Reading an antibody interface with rubredoxin, mutant by mutant

The target was rubredoxin from Euryarchaeota: MVKAATTAKKGSVKKKTATAGKKSATAKKEGAALMRYKCRVCGYVYSPLRGEPHNGIPAGTPFEDLPETYLCPVCGFQGKGKVGKWGFDEWRPTRYVCSMCDYIYDEKRGEPHHGIKPGTKFEDLPEDYVCPVCATDPKIVLRYGNVVKQGFSPLYE

The starting binder was an antibody Fv with a heavy chain (HC) and a light chain (LC): VH: QVQLVQSGAEVKKPGASVKVSCKASGYTFTDFYINWMRQAPGQGLEWMGWINAYNGDTKYADKFQGRVTFTLDTSISTAYMELSRLRSDDTAVYYCARSRKDTRKFYYWGQGTLVTVSS VL: DVVMTQSPLSLPVTLGQPASISCRSSQSLEDAEIGILLHWYLQKPGQSPQLLIYGAEDEARGVPDRFSGSGSGTDFTLKISRVEAEDVGVYYCMQALELPLTFGQGTKLEIK

Co-folded model of the target and the binder:
Amino acid sequence: MVKAATTAKKGSVKKKTATAGKKSATAKKEGAALMRYKCRVCGYVYSPLRGEPHNGIPAGTPFEDLPETYLCPVCGFQGKGKVGKWGFDEWRPTRYVCSMCDYIYDEKRGEPHHGIKPGTKFEDLPEDYVCPVCATDPKIVLRYGNVVKQGFSPLYE
Amino acid sequence: QVQLVQSGAEVKKPGASVKVSCKASGYTFTDFYINWMRQAPGQGLEWMGWINAYNGDTKYADKFQGRVTFTLDTSISTAYMELSRLRSDDTAVYYCARSRKDTRKFYYWGQGTLVTVSS
Amino acid sequence: DVVMTQSPLSLPVTLGQPASISCRSSQSLEDAEIGILLHWYLQKPGQSPQLLIYGAEDEARGVPDRFSGSGSGTDFTLKISRVEAEDVGVYYCMQALELPLTFGQGTKLEIK
Repeated sequence: MVKAATTAKKGSVKKKTATAGKKSATAKKEGAALMRYKCRVCGYVYSPLRGEPHNGIPAGTPFEDLPETYLCPVCGFQGKGKVGKWGFDEWRPTRYVCSMCDYIYDEKRGEPHHGIKPGTKFEDLPEDYVCPVCATDPKIVLRYGNVVKQGFSPLYE
Repeated sequence: QVQLVQSGAEVKKPGASVKVSCKASGYTFTDFYINWMRQAPGQGLEWMGWINAYNGDTKYADKFQGRVTFTLDTSISTAYMELSRLRSDDTAVYYCARSRKDTRKFYYWGQGTLVTVSS
Repeated sequence: DVVMTQSPLSLPVTLGQPASISCRSSQSLEDAEIGILLHWYLQKPGQSPQLLIYGAEDEARGVPDRFSGSGSGTDFTLKISRVEAEDVGVYYCMQALELPLTFGQGTKLEIK
């Protein structure tokens, strides 16, 4: 949560903010049991946080705990065959979105013009990193301050 | 600065087709979806579907399936919506809007394109 | 399809007074990864819609502080603490959880 001079999150602001406020980097850390997995065939991402309640898999279920009979819910529907757990790989987001302006930091792209090489992980960005688009808008900066790393969220595709 | 600029108003006869363009600027076109909405005179907003600017994947609302086609020209950062077999009740303002896949919020809209279908 | 129901559909308000618009969905709009997928738009006369509130509660960029959103599950509210003349237009809620994306019927706000 970025608090620039505002007295409060009066009413609507429960920011996962940009100082981002309450939602710190440490608060976002999840254990290995909550790792997401992506189907190699169709790109479906299993999220432990979501589960698959329609398939009897409650939210909070780690991928490792899925039954060995588990099938990708998308591949069968798309006619791509039956893809079991063997067809999934660990996956993490590589794109991160500014909560203020939707600017996308893409790890593959980097920000070479700002000295950030392609392939730089978001977690490895300098601690003083700010959203480059918001930083060029005086109205945004004046009202909200700069959007720091805590003001970005992963893009789940 | 992100901007979506649509093609101009069209007048069509029943049975014809119309193709509306939506030219994007100020961002990486292939990072987002382009959505199409319409709004008949005096009526609410209706989502027609979307296209993924990265790979061309589409989803059409059932009501329009079979009559609407979304396409892209990524070399000029432009999305297109073509609606065929026009009827008088297709008279509406058509909008494009950019979204992410996840939140699907429409921060940026085109200015709208009035399509009038009359005999 | 998720049905979105707004009330009231017509909202005459005295300048400077508060206004409140209700939006109800036929199913919960919560996603464990993304949050609440309910957005509010204002369409001023003769203009394209503009985003006011996203995620039920978060103000879009440039939106005045007098606008606030609240709600969870299936029941959502947009409030304007003090209506100004520039607030005239039609307000739409939109669910963004399930395809097809669906809008409420709209609430026309007018100064009386």

The site included a stretch of target strand and loop from Arg95 to Arg109, a loop bearing Ser47, Leu49 and Arg50, and helical residues around Ile140. Binder residues always carry HC or LC below, and unprefixed residues belong to the target. Numbering runs sequentially along each chain and follows no antibody scheme. All structures and binding outcomes here were computed, not measured. Each mutant was made from the incumbent, the best design up to that point.

HC R100Q/LC R61W replaced two arginines. HC Arg100 lay against Val97 and formed a salt bridge with target Asp102, while LC Arg61 rested on Ile140. Computationally, this mutant bound less well than the starting design, which remained the incumbent. No reliable pose emerged, so neither mutation could be singled out.

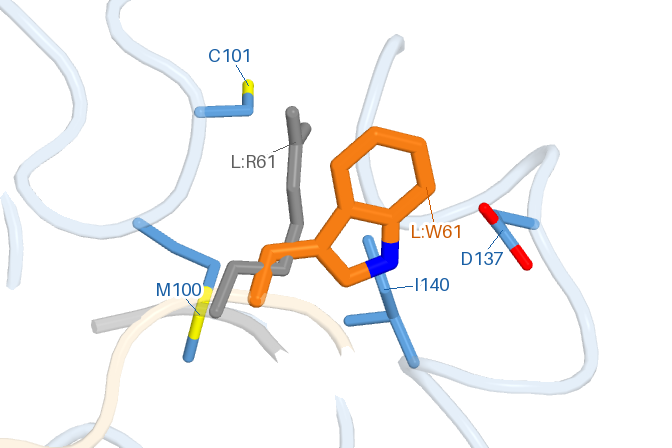
LC R61W is shown near target Met100, Cys101, Asp137 and Ile140, with the old side chain gray, the new one orange and target residues blue. Each close-up shows one of several predicted models, with close polar atoms joined by dashes; the description keeps to bonds found in a majority of the models.

In HC Y107L/LC E57S, the outgoing tyrosine had hydrogen-bonded to the Met100 backbone, and the glutamate had no consistent target partner. Per the model, the pair probably enhanced recognition greatly, and it became the incumbent. HC Leu107 settled against Cys101, the pose shifted, and LC Tyr54 lost its hydrogen bond to the Ser99 backbone. A smaller nonpolar side chain may have let the binder seat better, although the two mutations were not separated here.

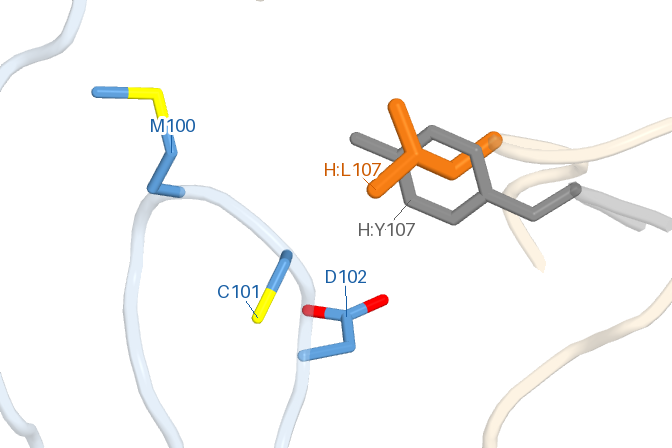
HC Y107L is shown beside target Met100, Cys101 and Asp102.

HC L107Y/LC E59Q restored tyrosine where leucine touched Cys101 and neutralized a glutamate lying against Met1. The predicted effect on affinity was detrimental, and the incumbent stayed. HC Tyr107 only grazed Met100, and LC Gln59 made no lasting contact. Elsewhere, HC Asp102 met Leu155, and HC Asp31 came near the like-charged Asp106. Lost packing at either mutated position could have been responsible.

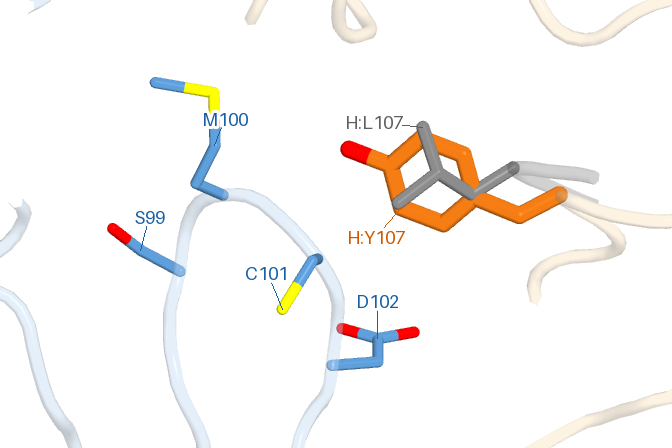
HC L107Y is shown beside target Ser99, Met100, Cys101 and Asp102.

HC D102G/LC D31L removed an HC aspartate that brushed Leu155 and an LC aspartate salt-bridged to Arg50. With these mutations, engagement with the target was expected to be severely impaired, and neither was kept. The mutant could not be placed with confidence. Leucine cannot pair with arginine's charge, and glycine may have loosened the third HC binding loop, but both explanations remained conjecture.

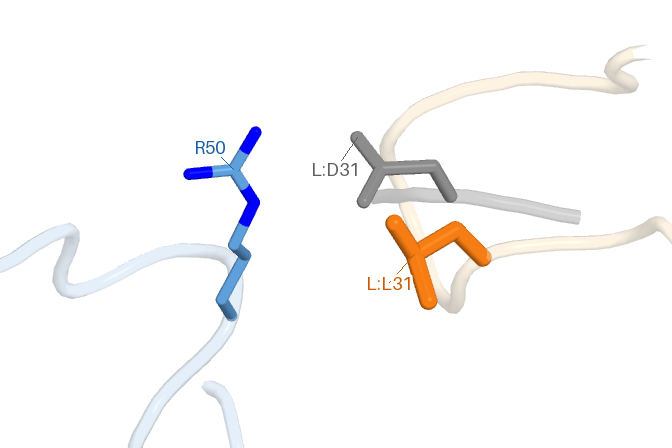
LC D31L is shown near target Arg50, with the mutant laid onto the earlier design's pose.

HC R100I changed only the arginine that lay across Val97 and salt-bridged to target Asp102. Judged against the incumbent, its predicted hold was firmer, and it took over. HC Ile100 kept the packing on both residues without the salt bridge. HC Asp102 gained contact with Leu155 and a hydrogen bond to the Tyr156 backbone, and HC Leu107 reached target Asp102. A compact side chain apparently helped its neighbors fit, outweighing the lost charge pair.

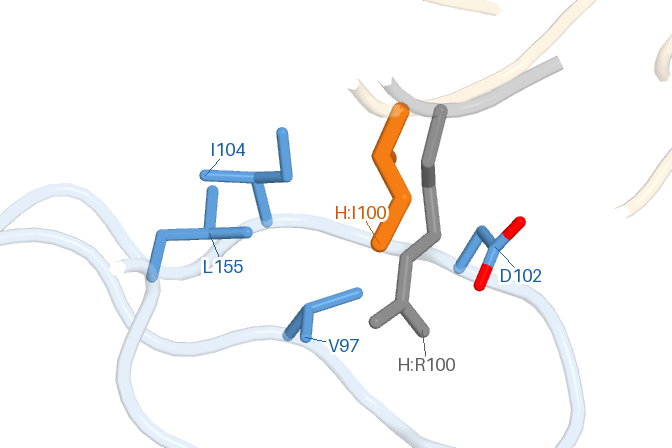
HC R100I is shown among target Val97, Asp102, Ile104 and Leu155.

HC D31L/HC K101A altered an aspartate that touched Ile104 and paired with Arg109, along with a lysine resting on Glu157. Computationally, the mutant bound far less well than the incumbent and was set aside. HC Leu31 still touched Ile104, and HC Ala101 still touched Glu157. The missing Arg109 salt bridge was a likely cost, though removing a positive charge near Glu157 may also have mattered.

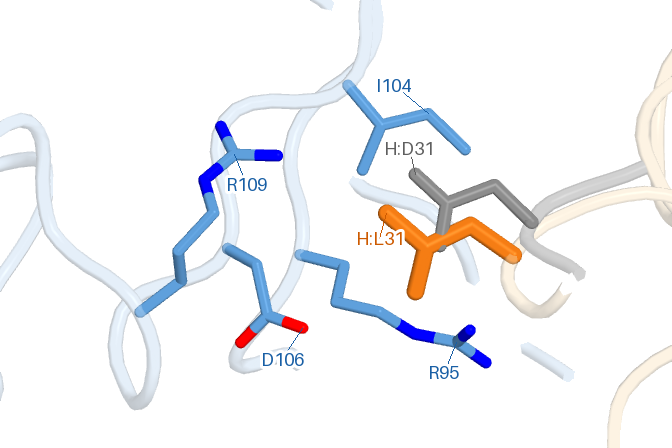
HC D31L is shown with target Arg95, Ile104, Asp106 and Arg109.

LC R61S shortened an arginine that leaned on Met100 and Ile140. Per the model, it probably left recognition intact, and the incumbent was retained. LC Ser61 kept Met100 but no longer reached Ile140, suggesting that neither that contact nor the positive charge contributed much.

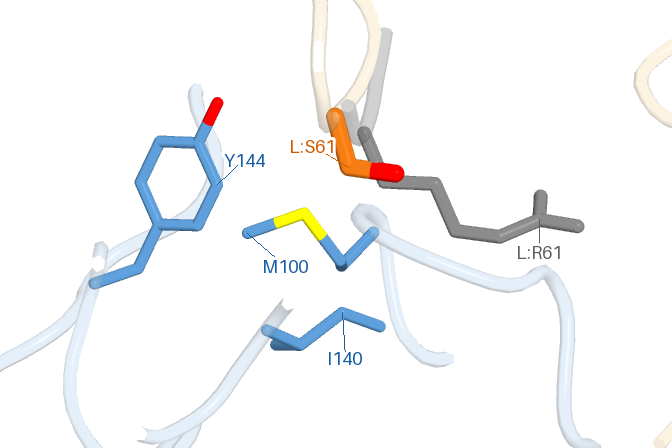
LC R61S is shown with target Met100, Ile140 and Tyr144.

HC T28K/HC D102K introduced two lysines. HC Thr28 had skimmed Arg109, while HC Asp102 touched Leu155 and hydrogen-bonded to the backbone of Tyr156 and Glu157. The computed effect on affinity was strongly detrimental, so both were dropped. HC Lys28 put a positive charge beside Arg109, and HC Lys102 bonded instead to Ser153 and the Pro154 backbone. Arg50 gained a salt bridge to LC Glu33 but lost LC Ala32. Repulsion may have hurt, as may lysine's inability to accept hydrogen bonds from backbone amides.

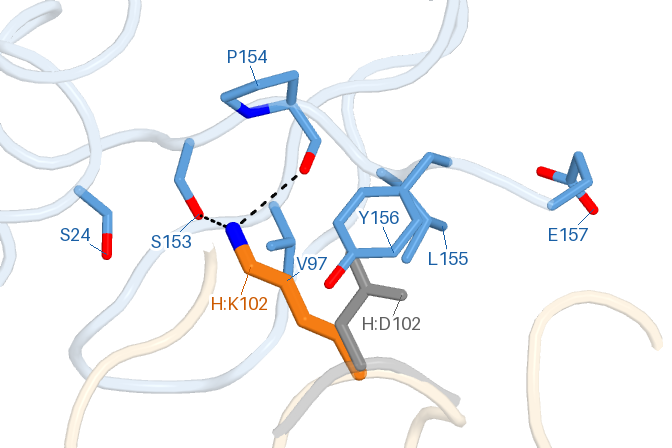
HC D102K is shown with target Ser153, Pro154, Leu155, Tyr156 and Glu157, among others.

LC E33W/LC D58W exchanged two acids for tryptophans. LC Glu33 had salt-bridged to Arg36, hydrogen-bonded to Ser47 and nestled against Leu49, Arg50 and Tyr156, while LC Asp58 touched Lys3. On taking these mutations, the binder was predicted to engage much more weakly, and the incumbent stood. LC Trp33 retained only Arg50 and Tyr156, LC Trp58 found no stable partner, and LC Ala32 left Leu49 and Arg50. A new backbone hydrogen bond from LC Val63 to Tyr144 apparently could not offset the disrupted polar network.

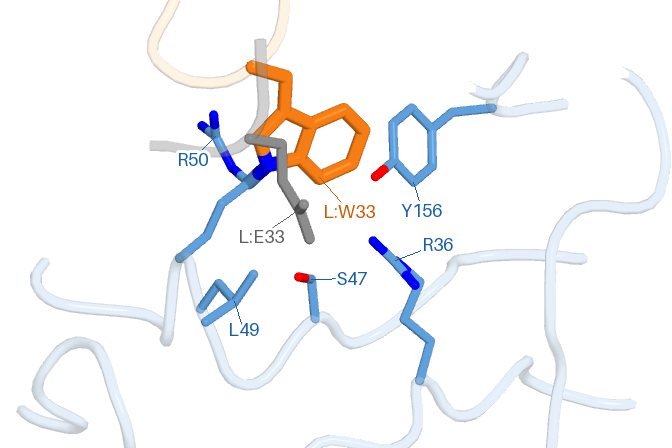
LC E33W is shown among target Arg36, Ser47, Leu49, Arg50 and Tyr156.

HC F32N replaced a ring that sat against target Asp102 and Ile104. Relative to the incumbent, its modelled hold was looser, and phenylalanine stayed. HC Asn32 scarcely reached Ile104, and HC Leu107 lost target Asp102. HC Arg98 and HC Tyr108 gained hydrogen bonds to the target backbone, but the ring's packing seemed to be worth more.

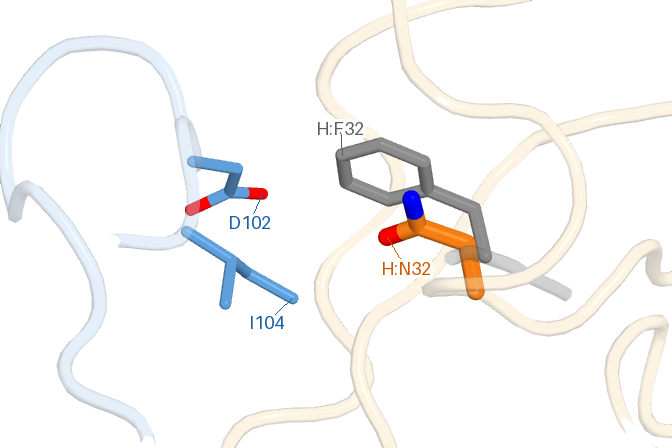
HC F32N is shown beside target Asp102 and Ile104.

HC L107Y/LC A96S changed the leucine touching Cys101 and target Asp102, plus an alanine with no regular target contact. Computationally, this mutant compared very unfavorably with the incumbent and was discarded. HC Tyr107 moved to Met100 and hydrogen-bonded to its backbone, while LC Ser96 remained unengaged. Both returns to tyrosine had thus fared worse, with different companion mutations, which suggested a preference for leucine here without isolating it.

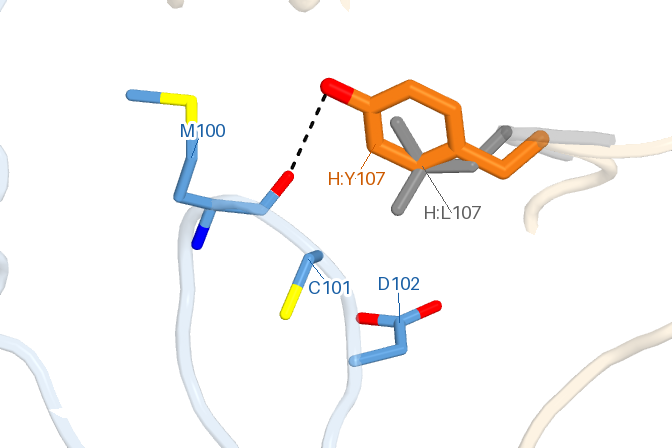
HC L107Y is shown with target Met100, Cys101 and Asp102.

HC I100T/LC D58Y replaced the isoleucine on Val97 and target Asp102 and the aspartate on Lys3. Per the model, the pair probably enhanced recognition, and it became the incumbent. HC Thr100 preserved the isoleucine's contacts. LC Tyr58 spread across Met1, Val2 and Lys3, and LC Ile34 gained packing and a backbone-to-backbone hydrogen bond with Met1. A broader grip on the target's N-terminus was a plausible reason, though neither mutation was tried alone.

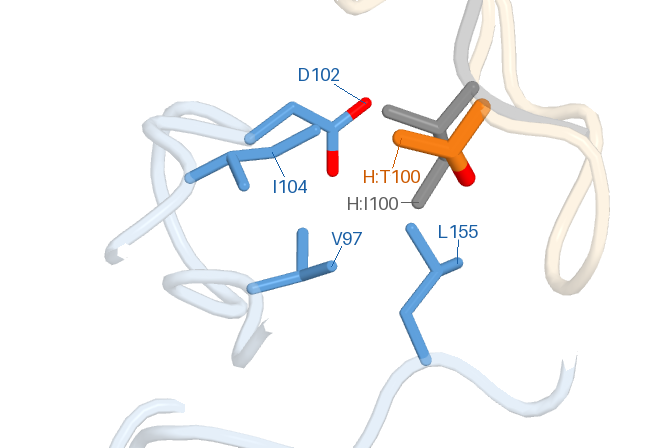
HC I100T is shown among target Val97, Asp102, Ile104 and Leu155.

HC D31S/LC E33F altered two acids. HC Asp31 had touched Ile104 and paired with Arg109 close to Asp106, and LC Glu33 had engaged Arg36, Ser47 and nearby residues. The expected effect on affinity was sharply detrimental, leaving the incumbent in place. No dependable pose was available to inspect, but neither new side chain could have kept its predecessor's salt bridge.

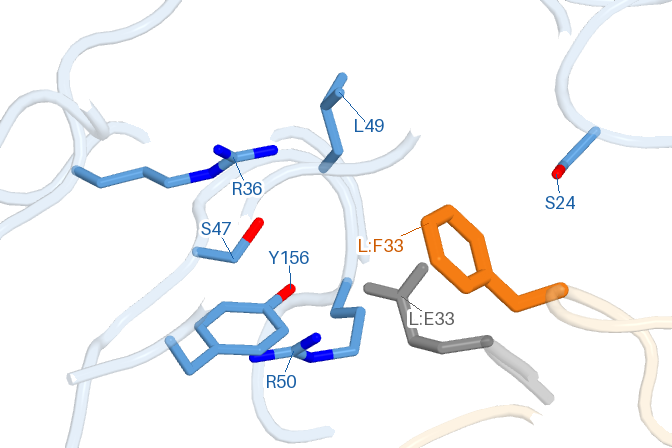
LC E33F is shown with target Ser24, Arg36, Ser47, Leu49, Arg50 and Tyr156.

HC T100Y/LC D31W put aromatic rings in place of the threonine on Val97 and target Asp102 and the aspartate paired with Arg50. With this pair, engagement was predicted to be greatly impaired, and it was not carried forward. The binding pose was uncertain. Crowding at HC position 100 and loss of the Arg50 salt bridge were both possible causes.

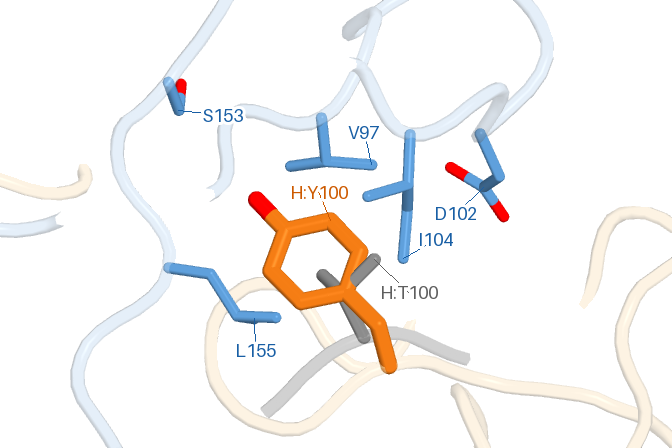
HC T100Y is shown with target Val97, Asp102, Ile104, Ser153 and Leu155.

HC F32W enlarged the ring lying against target Asp102 and Ile104. Judged against the incumbent, its computed hold was much looser, and it was dropped. HC Trp32 kept both partners, but HC Thr100 traded target Asp102 for Leu155, HC Arg98 lost its hydrogen bond to the Cys101 backbone, and LC Ile34 lost its packing against Met1. The extra bulk probably disturbed the surrounding fit.

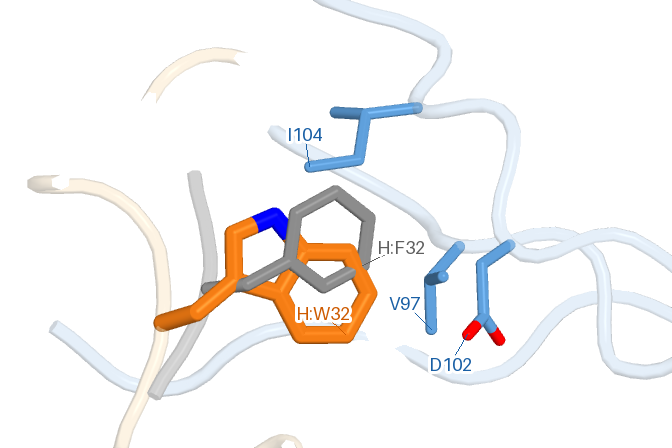
HC F32W is shown beside target Val97, Asp102 and Ile104.

HC T103H/LC L37Y changed a threonine resting on Met1 and a leucine that just brushed it. Computationally, the mutant bound comparably to the incumbent, which was kept. Each new residue met Met1 much as before. Contacts were gained elsewhere with Arg95, Leu155 and Tyr156, while some packing on Ile104 and target Asp102 was lost, and these changes may have cancelled out.

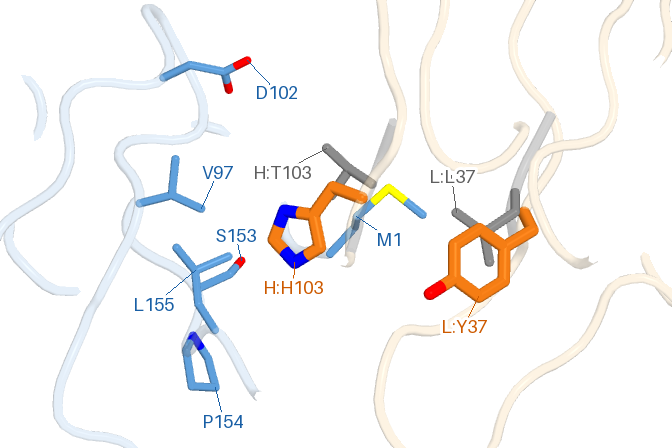
HC T103H/LC L37Y is shown with target Met1, Val97, Asp102, Ser153, Pro154 and Leu155.

HC F32H exchanged the phenyl ring on target Asp102 and Ile104 for an imidazole. Per the model, recognition was probably about unchanged, and the incumbent remained. HC His32 lay against Ile104 and hydrogen-bonded to the backbone of target Asp102. Together with the asparagine and tryptophan results, this suggested that the position suited a medium-sized ring, polar or not.

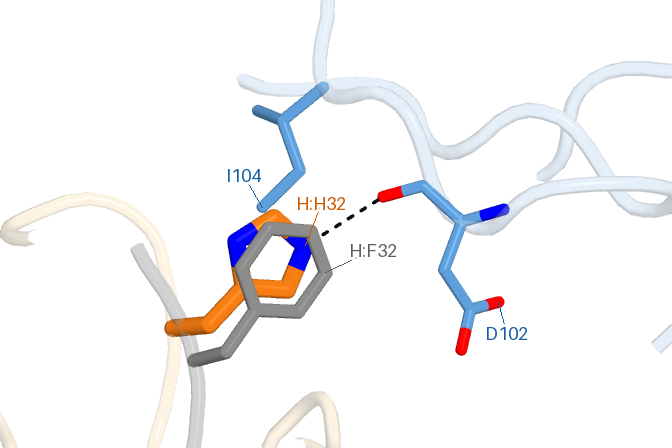
HC F32H is shown beside target Asp102 and Ile104.

The best design overall carried HC R100T/HC Y107L/LC E57S/LC D58Y. Its interface was confidently modelled, and it was predicted to bind far better than the start. Its sequence was: VH: QVQLVQSGAEVKKPGASVKVSCKASGYTFTDFYINWMRQAPGQGLEWMGWINAYNGDTKYADKFQGRVTFTLDTSISTAYMELSRLRSDDTAVYYCARSTKDTRKFLYWGQGTLVTVSS VL: DVVMTQSPLSLPVTLGQPASISCRSSQSLEDAEIGILLHWYLQKPGQSPQLLIYGASYEARGVPDRFSGSGSGTDFTLKISRVEAEDVGVYYCMQALELPLTFGQGTKLEIK

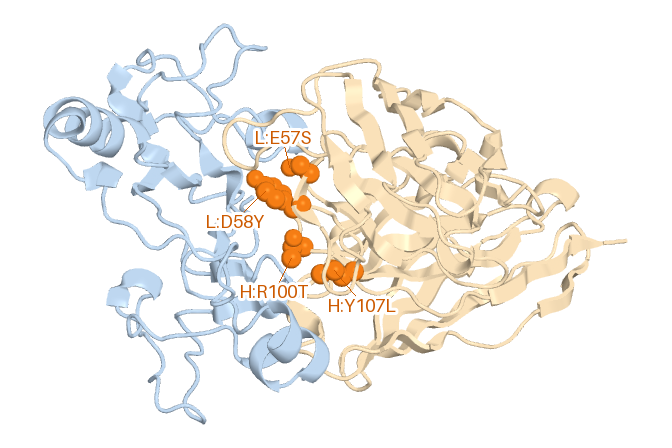
The whole final complex is shown with the target pale blue, the binder pale orange and the side chains that differ from the start as orange spheres.

For this target, the predictions favored closely fitted side chains over the stretch from Val97 to Ile104: a compact, branched isoleucine or threonine at HC 100, leucine at HC 107, and phenylalanine or histidine at HC 32. Around that center they favored acids, with HC Asp31 facing Arg109, LC Asp31 facing Arg50, LC Glu33 meeting Arg36 and Ser47, and HC Asp102 meeting the Tyr156 backbone. Tyrosine at LC 58 appeared to suit the N-terminus. The evidence for the acids, this tyrosine, HC Thr100 and HC Leu107 came from paired mutations and was therefore less direct.

LC 61, HC 103 and LC 37 tolerated the substitutions tried. The predictions disfavored asparagine or tryptophan at HC 32, as well as mutants that restored tyrosine at HC 107 or exchanged those four acids for neutral, bulky or positively charged side chains.